# Designing a minibinder against PncC

The target is nicotinamide-nucleotide amidohydrolase PncC, a bacterial enzyme of NAD salvage.

Target sequence: MELHQEIKTLAAQLGVILTDKRLWITTAESCTGGGVSYALTDTPGSSAYLGRAFVTYSNEAKHELLNVADTTLEQFGAVSEQTVKEMAFGAASAAKADIAIAISGIAGPGGAMPNKPVGFVWFCIQIANEQFTFKQIFKGDRAQVRMQAIEFALKSTIDKIKL

Starting binder, 89 residues: DEEIRRQREEYRRLFEAAYAFQLKQQKIAAERAAIAKKMSGEDQERFYAEDRASRGDPNSFAGRQAAAERELKARQREGQAFFRKNILN

In silico complex, binder last:
Amino acid sequence: MELHQEIKTLAAQLGVILTDKRLWITTAESCTGGGVSYALTDTPGSSAYLGRAFVTYSNEAKHELLNVADTTLEQFGAVSEQTVKEMAFGAASAAKADIAIAISGIAGPGGAMPNKPVGFVWFCIQIANEQFTFKQIFKGDRAQVRMQAIEFALKSTIDKIKL
Amino acid sequence: DEEIRRQREEYRRLFEAAYAFQLKQQKIAAERAAIAKKMSGEDQERFYAEDRASRGDPNSFAGRQAAAERELKARQREGQAFFRKNILN
């Protein structure tokens, strides 16, 4: 099954779970550009579980929309565990959501930093008051890194709901 | 049912309290960092050491904030357990 089809399948599966349990989900996306929220809304009936989502493509947007601290961005950078945790918390509050998916990473081809190569992506999956963070380094070009990040986020969310 | 609805409202209240607390702590940390930025390295180290020590004093503002944080975290753990048992399950 191609990655595109897997994303669609995972998004539909998550949608069934969210509808059944009457849960609201939101996203705080940087490098994925809204791809998670697109995938979630591609499922008919998604307005039952998604009302707001955020694309915070700049540090200013992370701060202004989601209250990510400027000191966090200065000290740890936009692609960091600390940043995605604050993104998720802020998004869950702003969207009044039970679950938040935050993603920040380096899709490439540029943007690599010391110890943060192209393909380096941080995730935070927030479920109610609990946060789960993940770090991945994906292979491939910009589009492939972004699609892998979207798939990983959806799969991880399903896994953590079931935990 | 009515009990589950009441508990969903309570977990939301705890979530918002935790978020407000985090934002307040970020603001306090930023204000103290701005004060410390005007100091020499040695004075700066003493300033942060004294700040950490006051967090252990229950009669200080910092100590009361630390105690409030511990209580909020304990309630959040209870709320999270309820959420998993009764909403996710």

The site on the target spans a helical face bearing Glu86, Phe89 and Ser93, and loops around Asn67, Asp98 and Asn129. The binder meets it with its first and third helices. All structures and binding outcomes here are computed rather than measured.

## 1. Positions 83 and 88

The first mutant has methionine in place of Phe83 and aspartate in place of Leu88, and the predicted verdict is strongly destabilizing for binding. In helix 3, Phe83 rests against the target's Leu23, Ile127 and Ala128, while the Leu88 backbone hydrogen-bonds to target Lys21. The mutant cannot be placed reliably, and neither swap can be blamed alone.

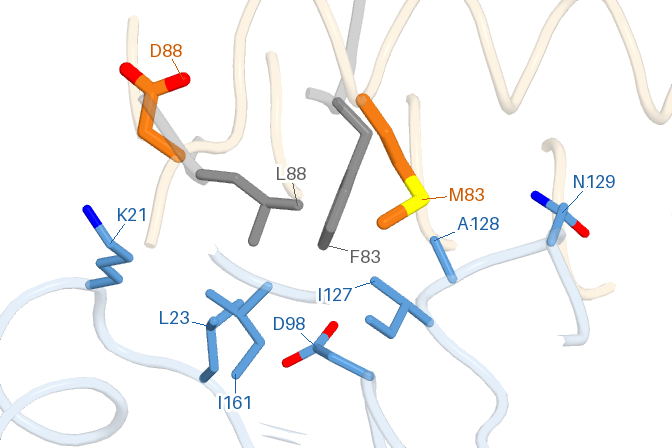
Methionine in place of Phe83 and aspartate in place of Leu88, overlaid on the earlier pose near target Lys21, Leu23 and Ala128, with old side chains gray, new ones orange and target residues blue. Each close-up shows one of several predicted models, with close polar atoms joined by dashes; some don't hold up in repeat predictions, and the text doesn't count them.

## 2. Position 23

With tryptophan in place of the binder's Leu23, predicted binding is greatly diminished. This helix 1 leucine lies against target Asn67. No dependable pose emerges, perhaps because the indole is too bulky.

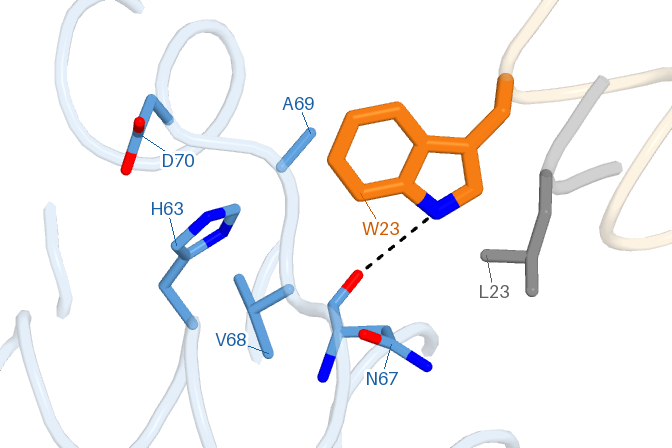
Tryptophan in place of binder Leu23, near target Asn67 and Val68.

## 3. Position 16

Modelling puts tyrosine in place of Glu16 far below the best design so far. The helix 1 glutamate hydrogen-bonds to target Ser93. The mutant's placement is uncertain, but a rigid phenol probably substitutes poorly for a flexible carboxylate.

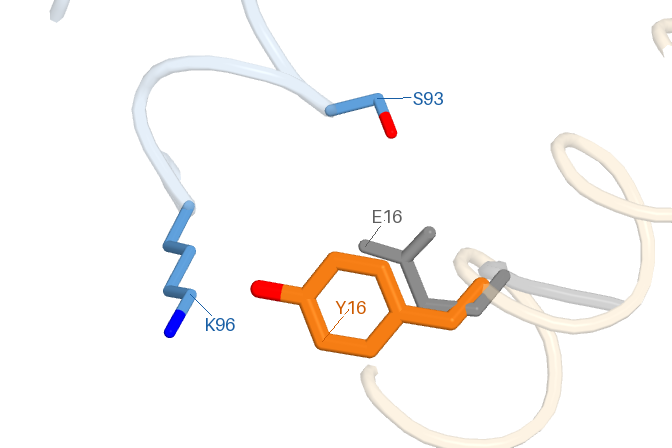
Tyrosine in place of Glu16, near target Ser93 and Lys96.

## 4. Position 19

A binder with isoleucine in place of Tyr19 is a much weaker predicted hit. From helix 1, tyrosine covers the target's Phe89, Gly90 and Ser93 and hydrogen-bonds to Asn67 and the Leu66 backbone. Isoleucine offers neither ring nor hydroxyl, which may explain why no clear pose results.

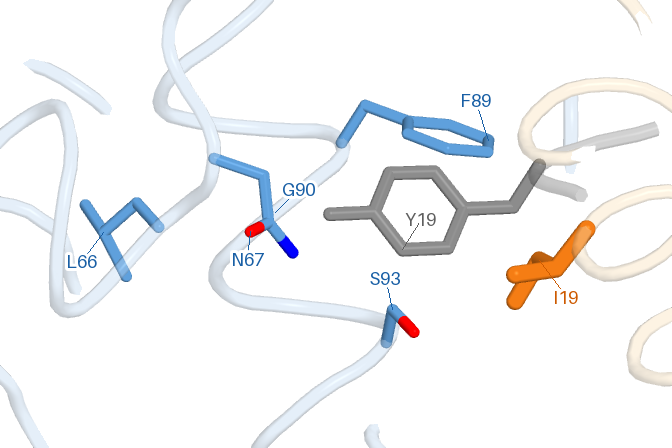
Isoleucine in place of Tyr19, near target Leu66, Asn67 and Phe89.

## 5. Position 15

According to the model, threonine in place of Phe15 sharply decreases binding. The helix 1 ring spans the target's Phe89, Ala92, Ser93 and Asn129. Threonine reaches only Asn129, adding a hydrogen bond there, while binder Tyr11, Glu16 and Gln76 lose theirs. A polar contact apparently cannot replace broad nonpolar packing.

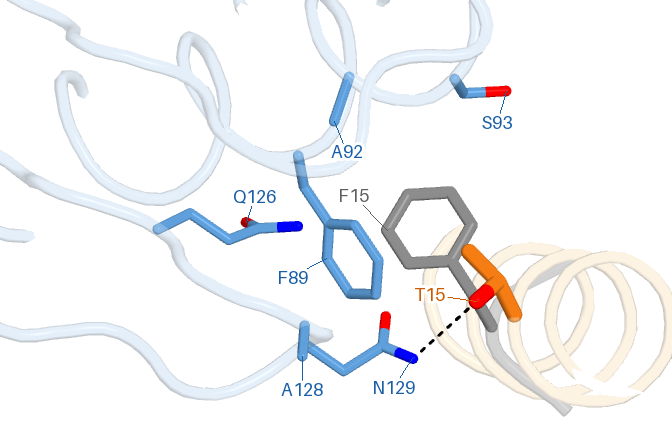
Threonine in place of Phe15, near target Phe89, Ala92 and Asn129.

## 6. Position 19

Leucine in place of Tyr19 is predicted to be highly destabilizing for binding. Like isoleucine, it yields no trustworthy pose, so hydrophobicity alone seems insufficient beside target Asn67 and Phe89.

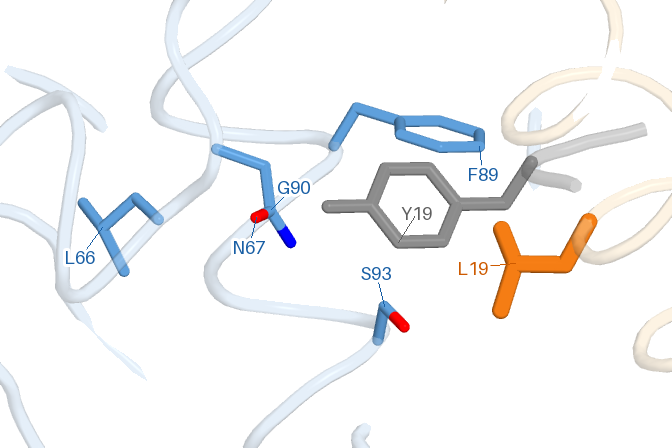
Leucine in place of Tyr19, near target Asn67, Phe89 and Gly90.

## 7. Position 8

With asparagine in place of Arg8, expected binding is severely diminished. This helix 1 arginine forms a salt bridge with target Asp98 and a hydrogen bond to the target's Arg22 backbone. The mutant's pose is unresolved, but short, neutral asparagine presumably lacks the necessary reach and charge.

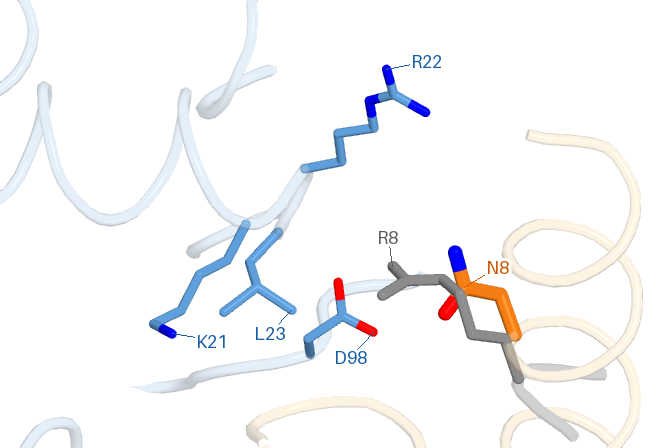
Asparagine in place of Arg8, near target Arg22 and Asp98.

## 8. Positions 18 and 83

Lysine in place of Ala18, with methionine in place of Phe83, ranks far below the best design so far in the computation. Ala18, in helix 1, only grazes target Phe89. Lysine could crowd that ring, and methionine removes an aromatic surface beside target Ala128. With no reliable pose, the cause stays open.

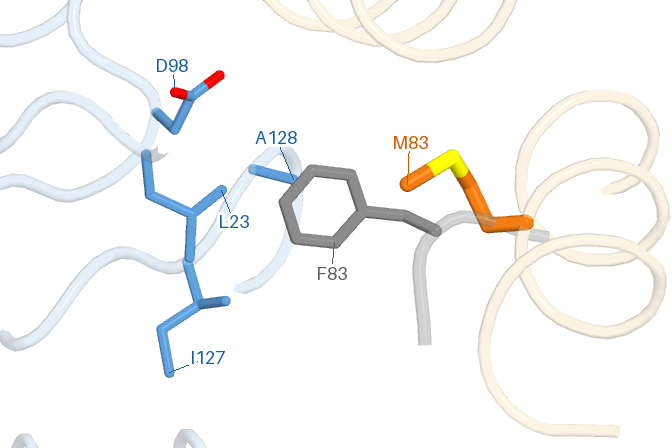
Methionine in place of Phe83, overlaid on the earlier pose near target Leu23, Ile127 and Ala128.

## 9. Positions 11 and 81

A binder with leucine in place of Tyr11 and glutamate in place of Ala81 is a stronger predicted hit, and both swaps carry forward. In helix 1, tyrosine hydrogen-bonds to target Asp98 and packs against Ala128, whereas leucine merely brushes them. Position 81, in helix 3, makes no lasting contact either way.

Elsewhere, the binder's Leu14 backbone gains a bond to target Asn129, and binder Gln26 switches its hydrogen bond from target Glu86 to the Asn67 backbone. Binder Tyr19 loses its bond to target Leu66. These shifts do not clearly explain the gain.

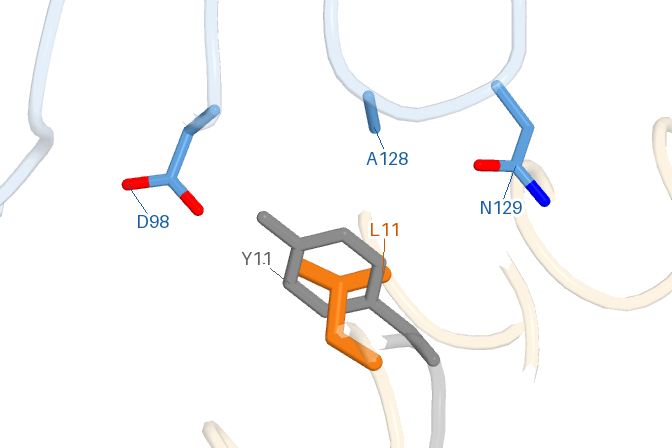
Leucine in place of Tyr11, near target Asp98 and Ala128.

## 10. Positions 12 and 83

In the model, leucine in place of Arg12 with aspartate in place of Phe83 greatly decreases binding. Arg12, in helix 1, hydrogen-bonds to the backbone of target Lys96 and Ala97, which leucine's side chain cannot do. Aspartate brings charge to the nonpolar patch that Phe83 covers. Either could explain the lack of a credible pose.

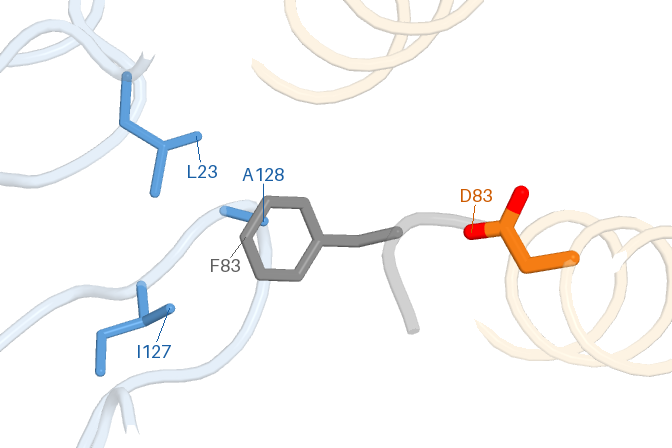
Aspartate in place of Phe83, overlaid on the earlier pose near target Leu23, Ile127 and Ala128.

## 11. Positions 19 and 79

For phenylalanine in place of Tyr19 and asparagine in place of Gly79, the computed verdict is strongly destabilizing for binding. Phenylalanine keeps the ring but cannot hydrogen-bond to target Asn67. Asparagine adds bulk where helix 3 skims target Asn129. The pose is uncertain, and the paired swaps leave the hydroxyl's importance unproven.

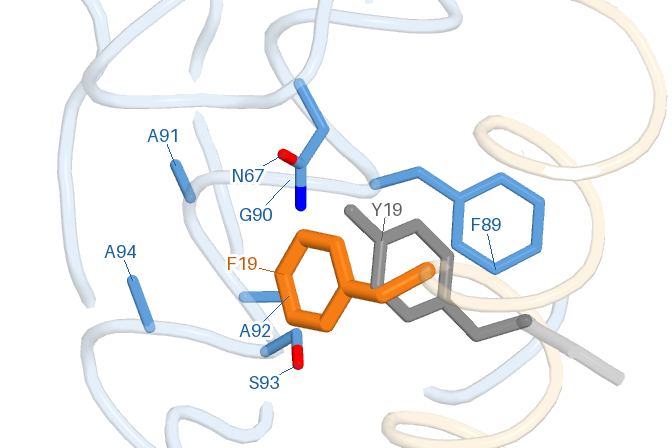
Phenylalanine in place of Tyr19, overlaid on the earlier pose near target Asn67, Phe89 and Ser93.

## 12. Position 11

With phenylalanine in place of Leu11, predicted binding is enhanced, and this mutant becomes the best design so far. The ring packs against target Ala128, which leucine hardly reaches. Binder Gln80 gains bonds to the backbone of target Asn129 and Glu130, while binder Leu14 and Arg75 lose theirs to Asn129. Given the earlier tyrosine, this position seems to favor nonpolar packing without needing a hydroxyl.

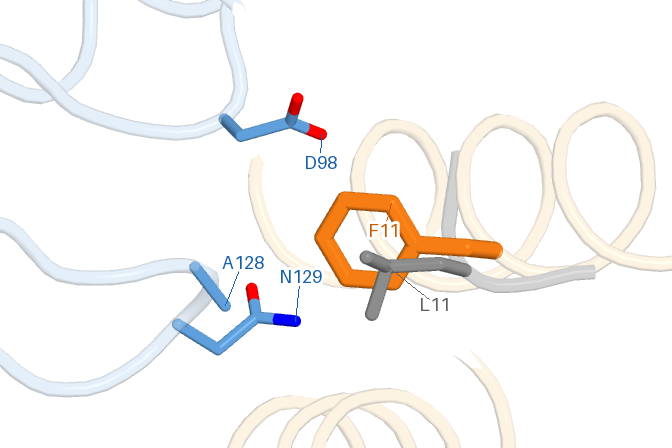
Phenylalanine in place of Leu11, near target Asp98 and Ala128.

## 13. Positions 12 and 83

Tryptophan in place of both Arg12 and Phe83 is computed to fall far below the best design so far. Trp12 lies against target Lys96 and Ala97 but lacks arginine's backbone bonds, and binder Glu16 releases target Ser93. Trp83 adds packing on target Ile127 and a hydrogen bond to Asp98. The lost polar bonds may outweigh these gains.

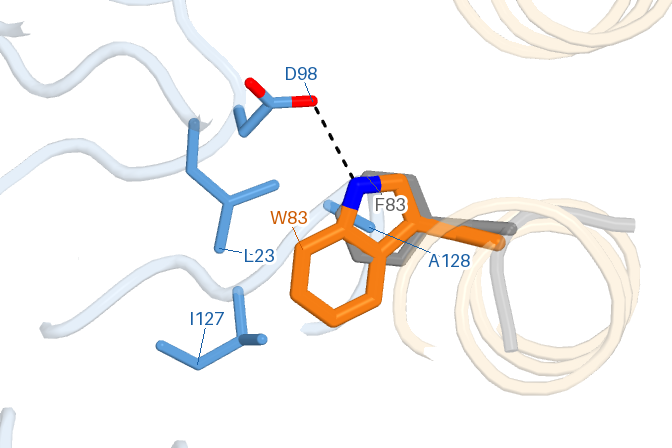
Tryptophan in place of Phe83, near target Leu23, Asp98 and Ile127.

## 14. Positions 22 and 83

A binder with methionine in place of Gln22 and tryptophan in place of Phe83 is a weaker predicted hit. In helix 1, methionine leans on target Phe89 as glutamine does. Trp83 again bonds to target Asp98, while binder Leu72 leaves target Phe89. The contacts give no clear cause, but the milder drop suggests that losing Arg12 hurt the previous mutant.

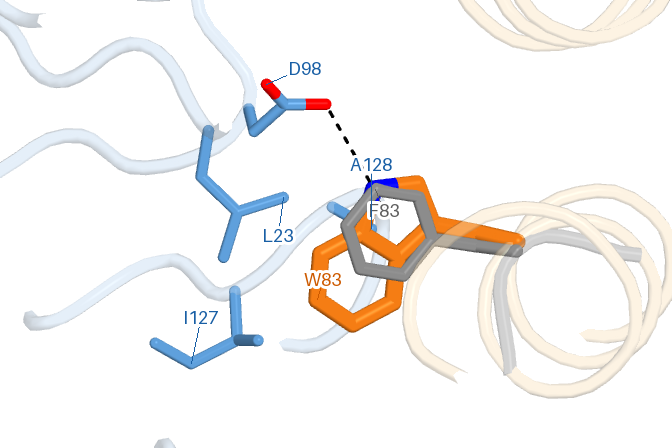
Tryptophan in place of Phe83, near target Asp98, Ile127 and Ala128.

## 15. Positions 15 and 33

According to the model, aspartate in place of Phe15 with serine in place of Ala33 drastically decreases binding, leaving no convincing pose. Ala33, in helix 1, scarcely meets target Thr71. Given the threonine result, the likelier cause is trading a ring for a charge beside target Phe89 and Ala92.

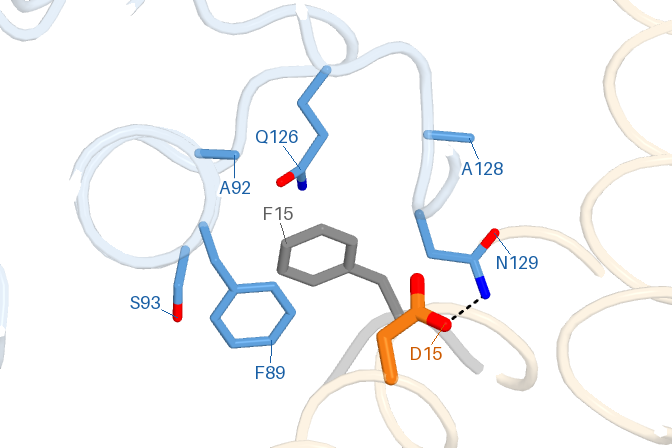
Aspartate in place of Phe15, near target Phe89, Ala92 and Ser93.

## 16. Positions 4 and 22

Threonine in place of Ile4 with methionine in place of Gln22 is predicted to be stabilizing for binding, and both swaps are kept. Early in helix 1, isoleucine just grazes target Arg22, and threonine makes no persistent contact. Methionine now packs against target Glu86 as well as Phe89, and binder Gln26 regains its bond to Glu86. Methionine's flexible, nonpolar chain may suit this surface, which would implicate Trp83 in mutant 14, although neither swap is tested alone.

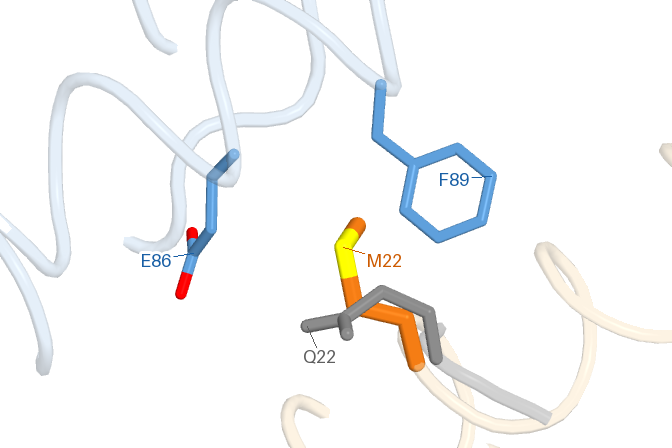
Methionine in place of Gln22, near target Glu86 and Phe89.

## What the target wants

Mutant 16 is the best overall. It differs from the start by Thr4, Phe11, Met22 and Glu81, and is predicted to bind far better, with a confidently modelled interface.

Final sequence: DEETRRQREEFRRLFEAAYAFMLKQQKIAAERAAIAKKMSGEDQERFYAEDRASRGDPNSFAGRQAAAERELKARQREGQEFFRKNILN

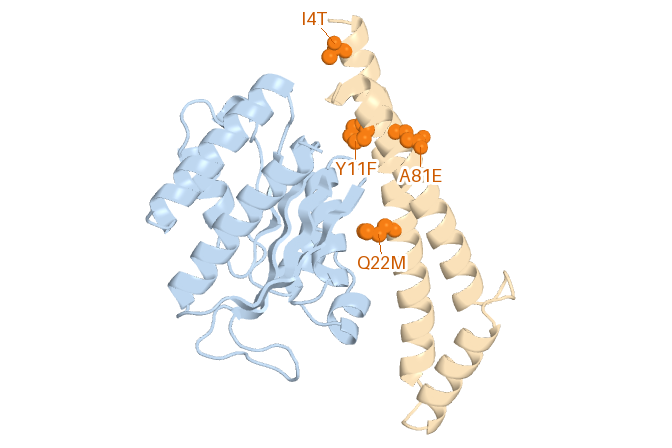
The final complex, with the target pale blue, the binder pale orange and the changed side chains as orange spheres.

The predictions favor an aromatic core: binder Phe15 and Tyr19 around target Phe89, and binder Phe11 and Phe83 against target Ala128. Methionine at binder position 22 appears to extend this packing.

They also favor long polar side chains around that core. In helix 1, Arg8 pairs with target Asp98, Arg12 with the Lys96 and Ala97 backbone, Glu16 with Ser93, and Gln26 with Asn67 and Glu86. In helix 3, Gln76, Gln80 and Arg84 engage the target around Asn129 and Glu130, though they remain untested.

On the binder, the predictions argue against small polar residues at 15, aliphatic ones at 19, a short neutral one at 8, and large rings at 16 or 23. Replacing Arg12 or Phe83 also looks unfavorable, though that evidence comes only from paired swaps.